Designing an antibody Fv against a Klebsiella Gp27 family protein

The target was a phage protein of the Gp27 family from Klebsiella, possibly a single domain of it.

Target sequence: MARTSPIDRLPADIKNQLYKELINTNFTDYDHIYSWLIGKGFNISRSSIHRYSVKHKDEIIGLSYEDRIKKANLRLSALNIASQLYSGEAPNDIKNRAELILKWAFIQ

Starting antibody Fv: VH: EVQLVESGGGLVQPGGSLRLSCAASGFTISDYQMHWVRQAPGKGLEWVAVVFPKYNVTNYADSVKGRFTISADTSKNTAYLQMNSLRAEDTAVYYCSRTDIDDDGALDYWGQGTLVTVSS VL: DIQMTQSPSSLSASVGDRVTITCRASQDNYDSLAWYQQKPGKAPKLLIYSADTLQSGVPSRFSGSRSGTDFTLTISSLQPEDFATYYCQQGPYSGITWTFGQGTKVEIK

The two are predicted to dock like this:
């Protein structure tokens, strides 16, 4: 019977950060991933990390892509709002206003 | 052939210091976690400290934190345990052991131990 | 920190008996558990790692299992050379610490 991976037992926020670390290193730096997890207080072997990342690679990439798409959509929505409110301003000024709208939205 | 040879044990007064060495051969300590585990006479095993030589990361049991320092010198393939402010309850045989960083925490090879006696 | 409660603290058994030793973790810590055998005057020897995987060179009469937070070492047919003290040991799930059980002394009748 296959065992549940120690990765599946990580706190959700740590697991999400692990996914980002794997993507940011293009699945090539397991020394970094291992030492990063130790810094978070989790001793998971490099072989367990590697096996998990290979088995779940498409899922990991897909979830990161979905997150990036959601972030891009929020930025585009803020840009649309700023262009309506500040019609006539230079494009860089409208973009700066969109960034302020996003910052306001995430302060919650 | 894998060998771990502990040295540096002996008799020391309370408040004193000792430095233990664990010389490794047959493997490269950079690929391993290096551990110290102690056993007081007639008692069970107690984990003391770990070093990850490749990453220069350490951690300690609460009973020794602030008094003991584990370290590694990869050029000499040797781990060390600096023991300061020694107490009678630190009296034990000190074992060096290892775990492959690609393995889930098993201490697969042990040295024969070095005795530390803290007595007035 | 995870606390390990090992039981029994000692037992006496005859050659050929089935012997069972239990460790209970105070909280779920995955399968990062190992079993060690220690004979008087000697360093511990790894028997079982990852809860149920037999170390190379260890006789097949030794086995390990897990049920929730309960871990069991079984000697299917006790031999005279199995007189020793047995320890469980948890590796870290959180906190990068290692914890041994109190030990179980197995005496041959």
């Amino acid at each position: 019977m296959a065992r549940t991976s120690p990765i599946d037992r990580l706190p959700a926020d740590i697991k999400n950060q692990l996914y980002k670390e794997l993507i940011n290193t293009n699945f090539t730096d397991y020394d970094h991933i291992y030492s990063w997890l130790i810094g978070k207080g989790f001793n998971i072997s490099r072989s367990s990390i590697h096996r998990y990342s290979v088995k779940h690679k498409d899922e990991i990439i897909g979830l990161s892509y979905e997150d990036r798409i959601k972030k891009a959509n929020l930025r585009l929505s803020a840009l649309n709002i700023a262009s309506q409110l500040y019609s006539g301003e230079a494009p860089n000024d409208i973009k700066n206003r969109a960034e302020l709208i996003l910052k306001w939205a995430f302060i919650q | 052939e894998v060998q771990l040879v502990e040295s540096g044990g002996g008799l020391v007064q309370p408040g004193g210091s000792l430095r233990l060495s664990c010389a490794a051969s047959g493997f490269t300590i950079s690929d391993y976690q290096m551990h110290w585990v102690r056993q007081a006479p007639g008692k069970g095993l107690e984990w003391v400290a770990v070093v990850f030589p490749k990453y220069n990361v350490t951690n300690y049991a609460d009973s020794v934190k602030g008094r003991f320092t584990i370290s590694a010198d990869t050029s000499k393939n040797t781990a060390y345990l600096q023991m300061n402010s020694l107490r009678a309850e630190d009296t034990a045989v000190y074992y060096c052991s290892r775990t492959d960083i690609d393995d889930d925490g098993a201490l697969d090879y042990w040295g024969q131990g070095t005795l530390v006696t803290v007595s007035s | 920190d995870i606390q390990m409660t090992q039981s029994p603290s000692s037992l006496s058994a005859s050659v050929g008996d089935r012997v069972t030793i239990t460790c209970r973790a105070s909280q779920d810590n995955y399968d990062s558990l190992a079993w060690y055998q220690q004979k008087p005057g000697k360093a511990p020897k790894l028997l079982i790692y990852s809860a149920d995987t037999l170390q190379s060179g260890v006789p097949s009469r030794f086995s390990g299992s897990r049920s929730g937070t309960d871990f069991t070492l079984t000697i299917s047919s006790l031999q005279p050379e199995d007189f020793a003290t047995y320890y469980c040991q948890q590796g870290p799930y959180s906190g990068i610490t290692w914890t041994f059980g109190q030990g179980t002394k197995v005496e041959i009748k």

The site combined the target's N-terminal stretch, around Arg3 to Leu10, with a helix bearing Asp31, Tyr34, Ser35 and Ile38, a loop from Gly41 to Ser45, and the next helix, beginning at Arg46. Antibody residues carry H: for the heavy chain or L: for the light chain and are numbered sequentially along each, rather than by an antibody numbering scheme. Unprefixed residues belong to the target.

All structures and binding changes here were computed by a model that assessed predicted interfaces, and none was measured. Each variant was built on and compared with the best design so far, called the parent.

1. With H:Y55I + L:Y93W + L:I96F, predicted affinity rose. In CDR-L3, L:Tyr93 had packed against Arg9 and hydrogen-bonded to the backbone there and at Leu10. The larger L:Trp93 spread across Pro6, Arg9, Leu10, Phe42 and Ile44, with hydrogen bonds to the backbones of Pro6 and Asn43. L:Phe96 added Phe42 to the isoleucine's contacts with Ile38, Gly41 and Asn43. In CDR-H2, H:Ile55 gave up the tyrosine's contacts with Asp31 and Tyr34 and lay against Ser35 and Ile38. Broader nonpolar packing probably helped, although no single replacement could be credited. This variant became the parent.

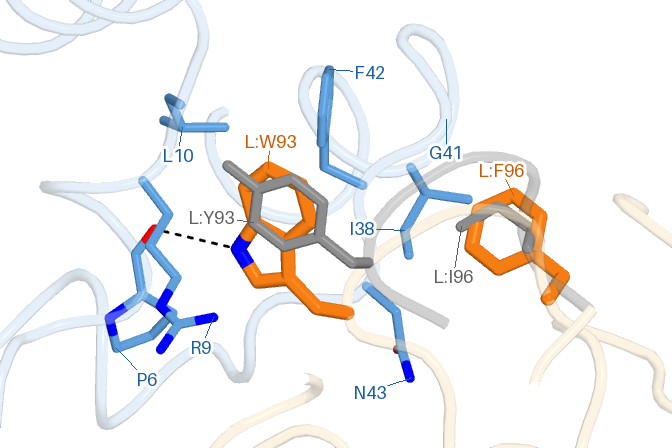
L:Y93W and L:I96F, with old side chains in gray and new ones in orange, beside target residues in blue, including Pro6, Arg9, Ile38 and Phe42. Dashes in these pictures mark polar contacts in a single prediction; the discussion ignores those that don't recur across predictions.

2. H:I101G + L:Y30F + L:W93Y was predicted to be damaging. Glycine at H:101, in CDR-H3, kept the backbone hydrogen bond to Arg46 but had no side chain to rest on Tyr34. L:Tyr93 packed only against Pro6 and Ile44, while L:Phe30, in CDR-L1, traded Thr4 for Ser5 and Pro6 and stayed on Arg9. The salt bridge from H:Lys54 to Asp31 also disappeared. Thinner packing in both chains was a plausible cause.

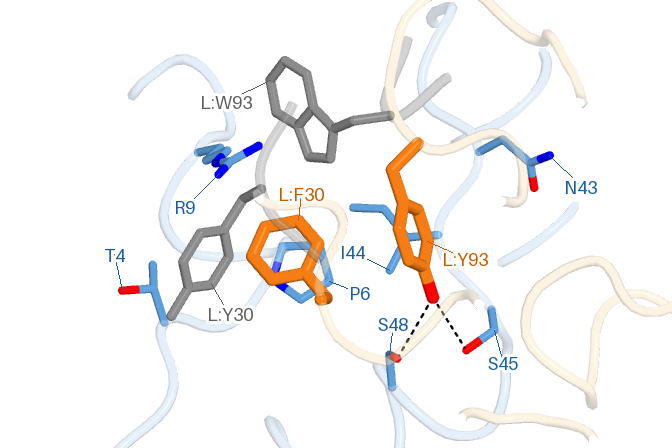
L:W93Y and L:Y30F near Thr4, Pro6, Arg9 and Ile44.

3. For L:Y30N + L:F96Y, predicted affinity was lower. L:Tyr30 had lain against Thr4 and Arg9, whereas the short, polar asparagine only grazed Arg9. L:Tyr96 preserved the phenylalanine's packing and added hydrogen bonds to the backbones of Ile38 and Phe42. These apparently did not offset the losses at L:30 and in the heavy chain, which again included the H:Lys54 salt bridge.

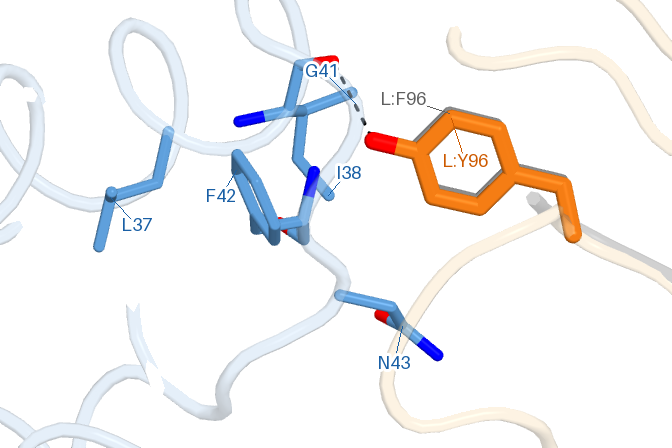
L:F96Y beside Ile38, Gly41, Phe42 and Asn43.

4. L:W93Y + L:G95K + L:F96I was expected to reduce affinity sharply. No reliable binding pose emerged, so new contacts could not be read. In the parent, these CDR-L3 positions had gripped the Gly41 to Ile44 loop, with L:Gly95 bonding backbone to backbone with Gly41. Shrinking both aromatics while placing lysine between them may have disturbed that fit.

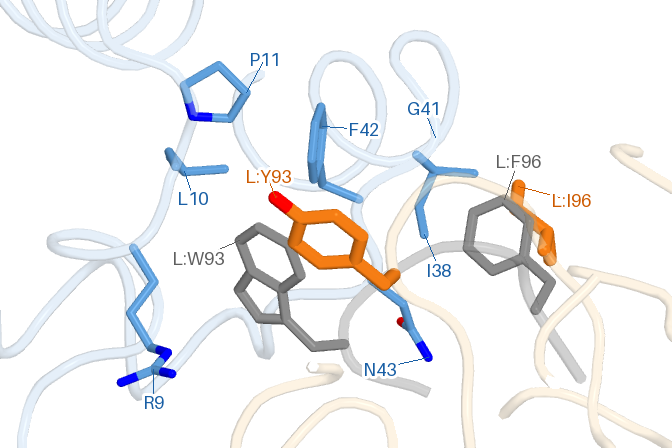
L:W93Y and L:F96I with Arg9, Leu10, Ile38 and Phe42.

5. The predicted effect of H:K54T + H:D104N + L:D52E was strongly negative. The model could not place this variant convincingly. H:Lys54 had paired with Asp31, and H:Asp104 had paired with Arg51 while hydrogen-bonding to Ser45 and Ser48. L:Asp52, in CDR-L2, had made no stable contact. Neutral side chains cannot form salt bridges, but whether that caused so large a change remained unclear.

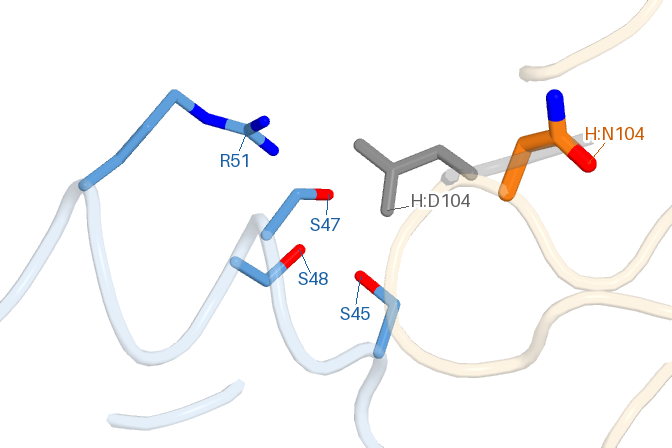
H:D104N, overlaid on the parent's pose, near Ser45, Ser48 and Arg51.

6. L:Y30M + L:F96L was predicted to be tolerated, with essentially no change in affinity. L:Met30 left Thr4 and Arg9 and merely brushed Arg3. L:Leu96 remained against Gly41 and Asn43 but no longer reached Ile38 or Phe42. The reduced contacts did not explain the neutral result, which showed that rings were not essential at these positions. The parent was retained.

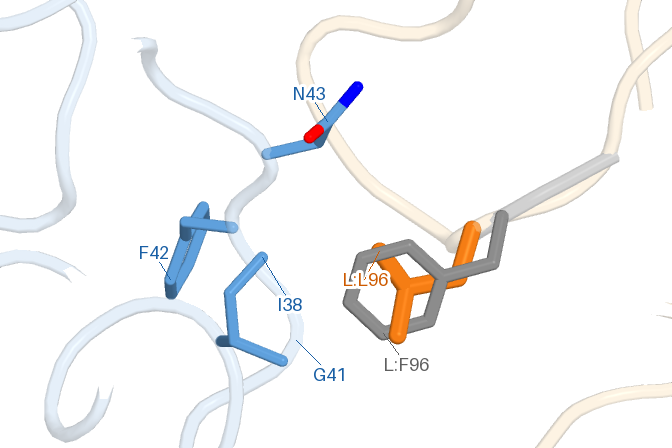
L:F96L alongside Ile38, Gly41, Phe42 and Asn43.

7. With H:K54D + L:T53G + L:F96I, predicted affinity fell steeply, and no dependable pose was found. Aspartate at H:54 would have put a negative charge near Asp31, replacing attraction with possible repulsion. L:Thr53 had not engaged the target, although glycine could have loosened its loop. Isoleucine removed the L:96 ring from beside Ile38 and Phe42, but the starting design had bound in the model with isoleucine there, so it seemed an insufficient explanation alone.

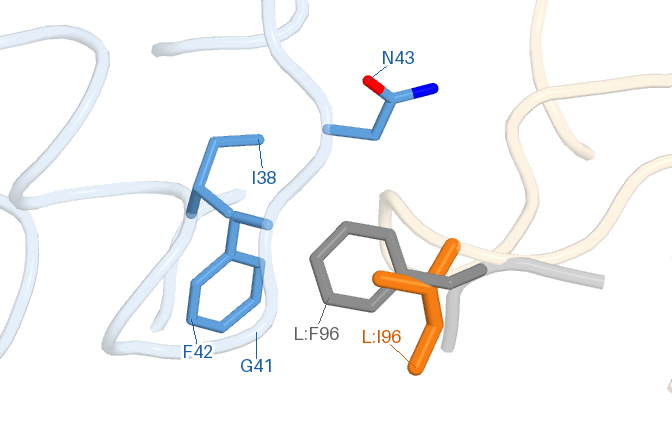
L:F96I, superimposed on the parent's pose, with Ile38, Gly41, Phe42 and Asn43.

8. H:F52W + L:D31L + L:D52L was predicted to be severely damaging. The complex had no trustworthy arrangement. H:Phe52, in CDR-H2, had fitted against Tyr34 and Ile38, where tryptophan may have been too bulky. The leucines replaced acidic residues that had little contact, L:Asp31 only skimming Arg3. Losing negative charge opposite an arginine-rich site could also have mattered.

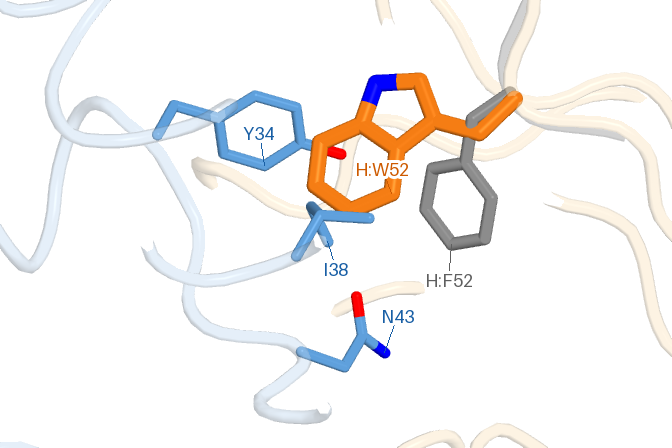
H:F52W, placed on the parent's pose, near Tyr34, Ile38 and Asn43.

9. L:Y30F + L:G91A was expected to enhance affinity. Without the tyrosine hydroxyl, L:Phe30 lay along Thr4, Ser5, Pro6 and Arg9, extending its cover of the N-terminal stretch. Position L:91 made no lasting contact before or after, so any effect of alanine was presumably on the shape of CDR-L3. H:Ile101 gained packing with Arg46 and H:Asp102 with Ser47. The H:Lys54 salt bridge was lost, suggesting it was dispensable. L:Y30F had also appeared in variant 2, so its companions evidently mattered. Both replacements were carried into the new parent.

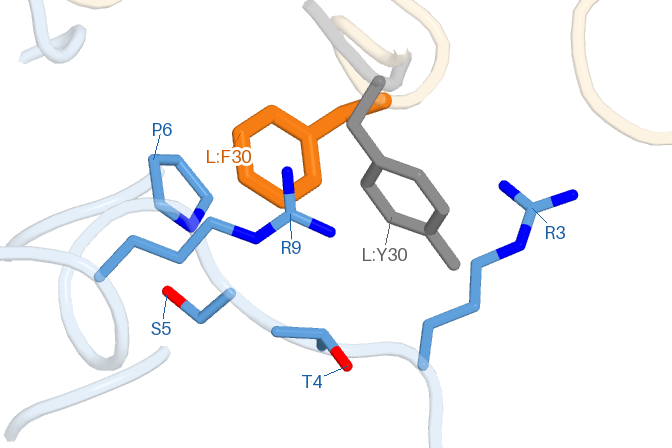
L:Y30F against the stretch containing Thr4, Ser5, Pro6 and Arg9.

10. For H:F52Y + H:I101K + H:D103Y, predicted affinity was higher. H:Phe52 had by now packed only on Ile38, whereas tyrosine also covered Tyr34 and Ser35 and hydrogen-bonded to Ser35. H:Lys101 kept the isoleucine's packing on Tyr34 and Arg46 and its backbone bond to Arg46, while adding a salt bridge to Asp31. Lysine's hydrocarbon stem and charged tip can serve both roles, though here it sat near the like charge of Arg46. H:Asp103 had scarcely met Ser45, and its replacement made no steady contact. The new polar bonds were the likeliest source of the gain, and this variant became the parent.

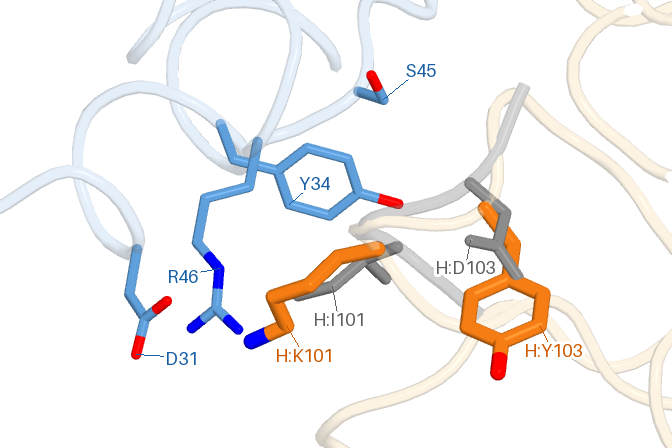
H:I101K and H:D103Y near Asp31, Tyr34, Ser45 and Arg46.

11. The predicted effect of H:Y52E + L:W93K was markedly negative. H:Glu52 touched only Ile38, losing Tyr34 and Ser35. L:Lys93 held on to Pro6 and the Asn43 backbone but lost the tryptophan's packing with Arg9 and Phe42. Flexible, charged side chains probably covered these surfaces poorly, and the lysine may also have been repelled by Arg9.

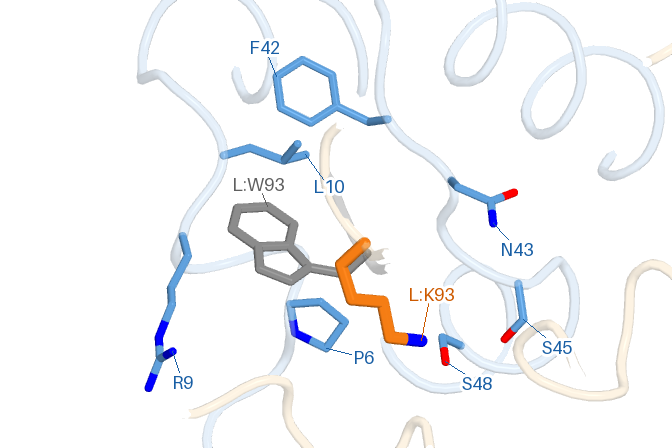
L:W93K among Pro6, Arg9, Phe42 and Asn43.

12. With H:Y52F + L:P92D, predicted affinity fell. Phenylalanine kept the packing at H:52 but could not hydrogen-bond to Ser35. In CDR-L3, L:Asp92 lost the proline's backbone hydrogen bond to Asn43, and both L:Gly95 and L:Phe96 lost contact with Gly41. Proline restricts backbone motion, so it may have held this loop in register. Either replacement could have contributed.

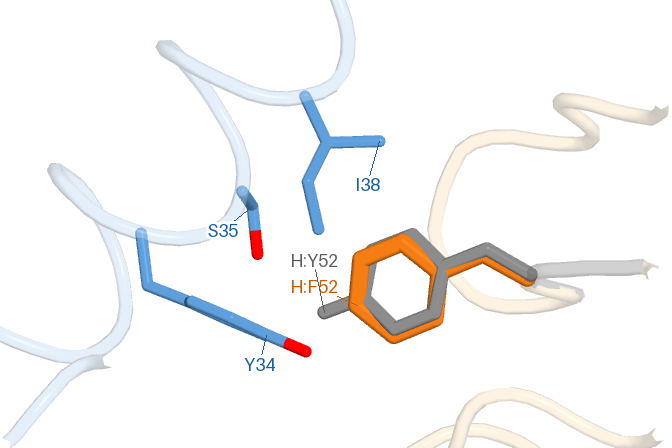
H:Y52F beside Tyr34, Ser35 and Ile38.

13. H:Y52E + H:K101Y + L:D31Y was expected to reduce affinity greatly. No credible pose remained. The replacements removed the H:52 ring from the helix, the H:Lys101 charge that paired with Asp31, and the L:Asp31 charge that in this parent paired with Arg3. Their combined loss was a reasonable explanation, but their shares could not be separated.

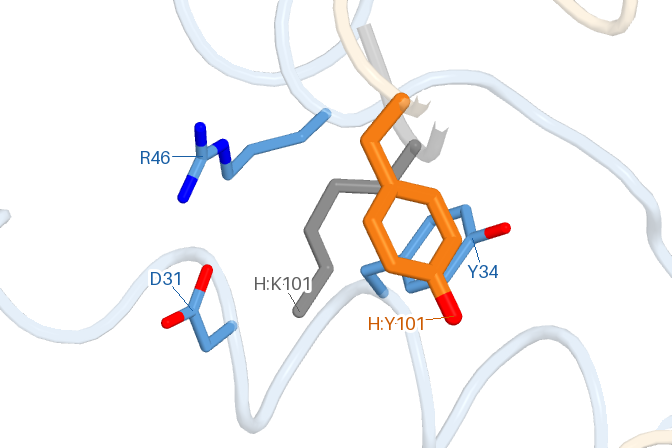
H:K101Y, modelled onto the parent's pose, with Asp31, Tyr34 and Arg46.

14. For H:Y52M + L:D28E + L:F96Y, predicted affinity was lower. H:Met52 retained only Ile38, and nearby H:Val57 lost its own contact with that residue. Lengthening the acid at L:28, in CDR-L1, left it still at the fringe of Arg9. L:Tyr96 again bonded to the backbones of Ile38 and Phe42 without a net benefit. Poorer coverage of the helix was the most evident cost.

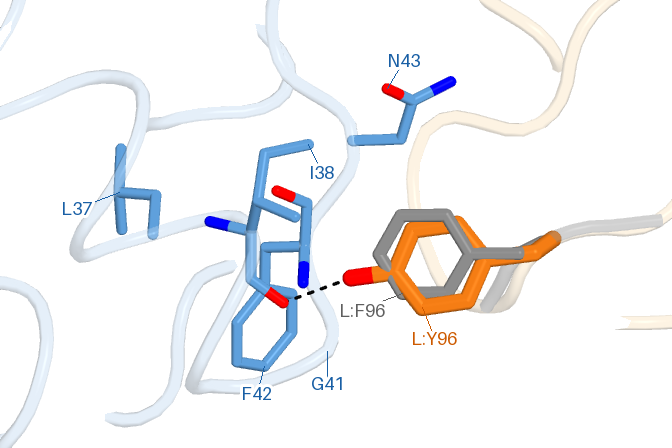
L:F96Y near Ile38, Gly41, Phe42 and Asn43.

15. H:Y52R + H:K101M + L:P92S was predicted to be highly damaging. The model settled on no reliable complex. Arginine replaced the ring bonded to Ser35, methionine could not pair with Asp31, and serine lacked the rigidity of the proline beside Asn43. The variant may thus have weakened the hold on helix and loop together.

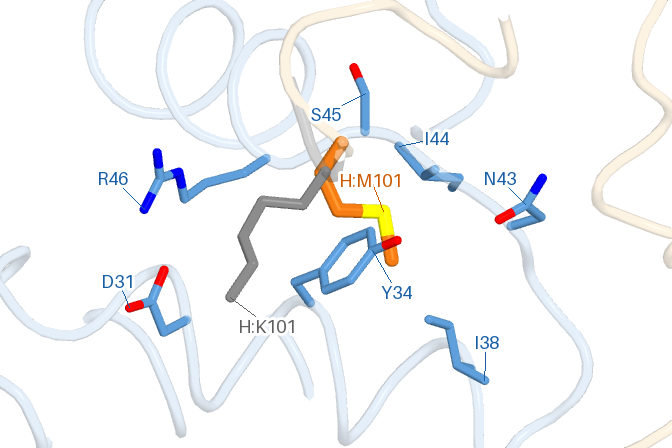
H:K101M, laid over the parent's pose, near Asp31, Tyr34 and Arg46.

16. The predicted effect of H:Y52F + H:D102H was negative. H:Phe52 contacted only Ile38. In CDR-H3, H:Asp102 had formed a salt bridge with Arg46 and hydrogen bonds with Ser47, while histidine merely rested against Arg46. An acid suits this spot in principle, since it can pair with arginine and accept hydrogen bonds from the exposed backbone at the start of a helix. The concurrent change at H:52 left its contribution uncertain.

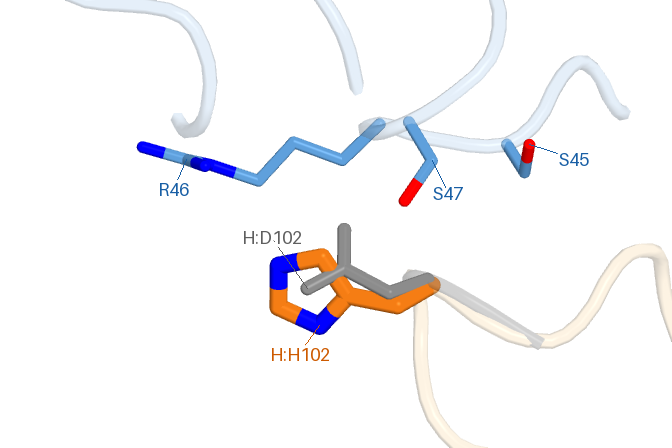
H:D102H beside Ser45, Arg46 and Ser47.

17. With H:D104N + L:W93Y + L:G95K, predicted affinity was about unchanged. H:Asn104 lost the hydrogen bonds to Ser45 and Ser48, and L:Lys95 lost the backbone bond to Gly41. L:Tyr93, however, kept the tryptophan's packing, added Ile44, and bonded to the backbones of Pro6, Arg9 and Leu10, perhaps compensating. All these replacements had appeared in variants 4 or 5, so none was inherently ruinous. The parent was kept.

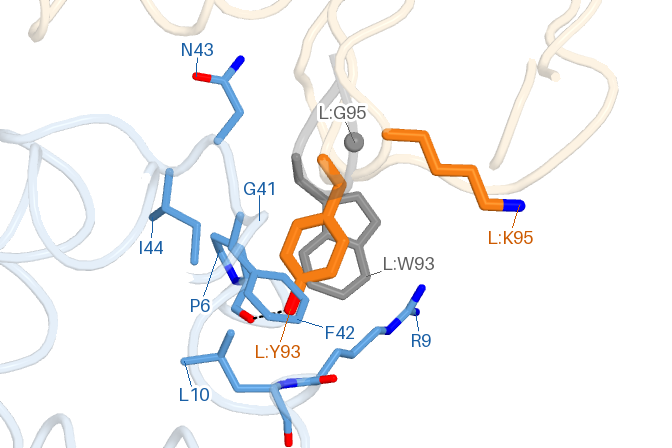
L:W93Y and L:G95K with Pro6, Arg9, Leu10, Gly41 and Phe42.

The best design overall was variant 10, carrying H:F52Y + H:Y55I + H:I101K + H:D103Y + L:Y30F + L:G91A + L:Y93W + L:I96F. Its predicted affinity was much higher than that of the starting design, and its interface was modelled with confidence.

Final antibody Fv: VH: EVQLVESGGGLVQPGGSLRLSCAASGFTISDYQMHWVRQAPGKGLEWVAVVYPKINVTNYADSVKGRFTISADTSKNTAYLQMNSLRAEDTAVYYCSRTDKDYDGALDYWGQGTLVTVSS VL: DIQMTQSPSSLSASVGDRVTITCRASQDNFDSLAWYQQKPGKAPKLLIYSADTLQSGVPSRFSGSRSGTDFTLTISSLQPEDFATYYCQQAPWSGFTWTFGQGTKVEIK

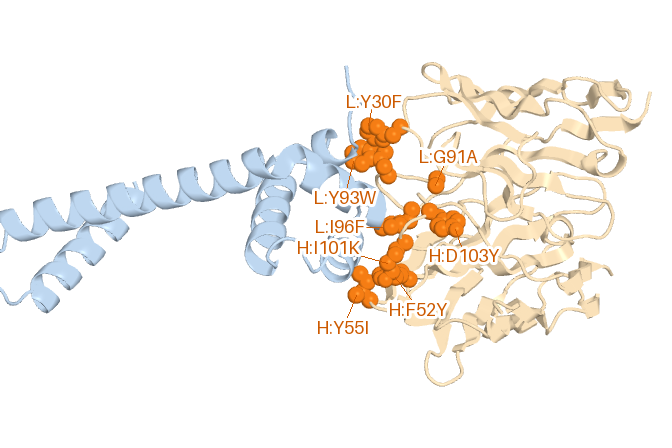
The final complex, with the target in pale blue, the antibody in pale orange and the side chains that differ from the start as orange spheres.

Because replacements always came in groups, the lessons for individual positions were inferences. On the helix from Asp31 to Ile38, the predictions favored tyrosine at H:52, able both to pack and to bond to Ser35, with nonpolar H:Ile55 and H:Val57 against Ile38. They favored lysine at H:101, lying across Tyr34 and reaching Asp31, and aspartate at H:102 for Arg46 and Ser47. In the light chain they favored phenylalanine at L:30 along the N-terminal stretch, a large aromatic at L:93 spanning Pro6, Arg9 and Phe42, proline at L:92, and a hydrophobic side chain at L:96 against the Gly41 loop. Tyrosine at L:93 and leucine at L:96 were acceptable in some combinations.

The predictions argued against charged residues at H:52 or L:93, against replacing L:Pro92, and against giving up the charges that faced Asp31, Arg46 and Arg3 in the final design. Extra hydrogen bonds from tyrosine at L:96 never came with a predicted gain. Overall, the model favored broad aromatic packing supported by well-placed complementary charges.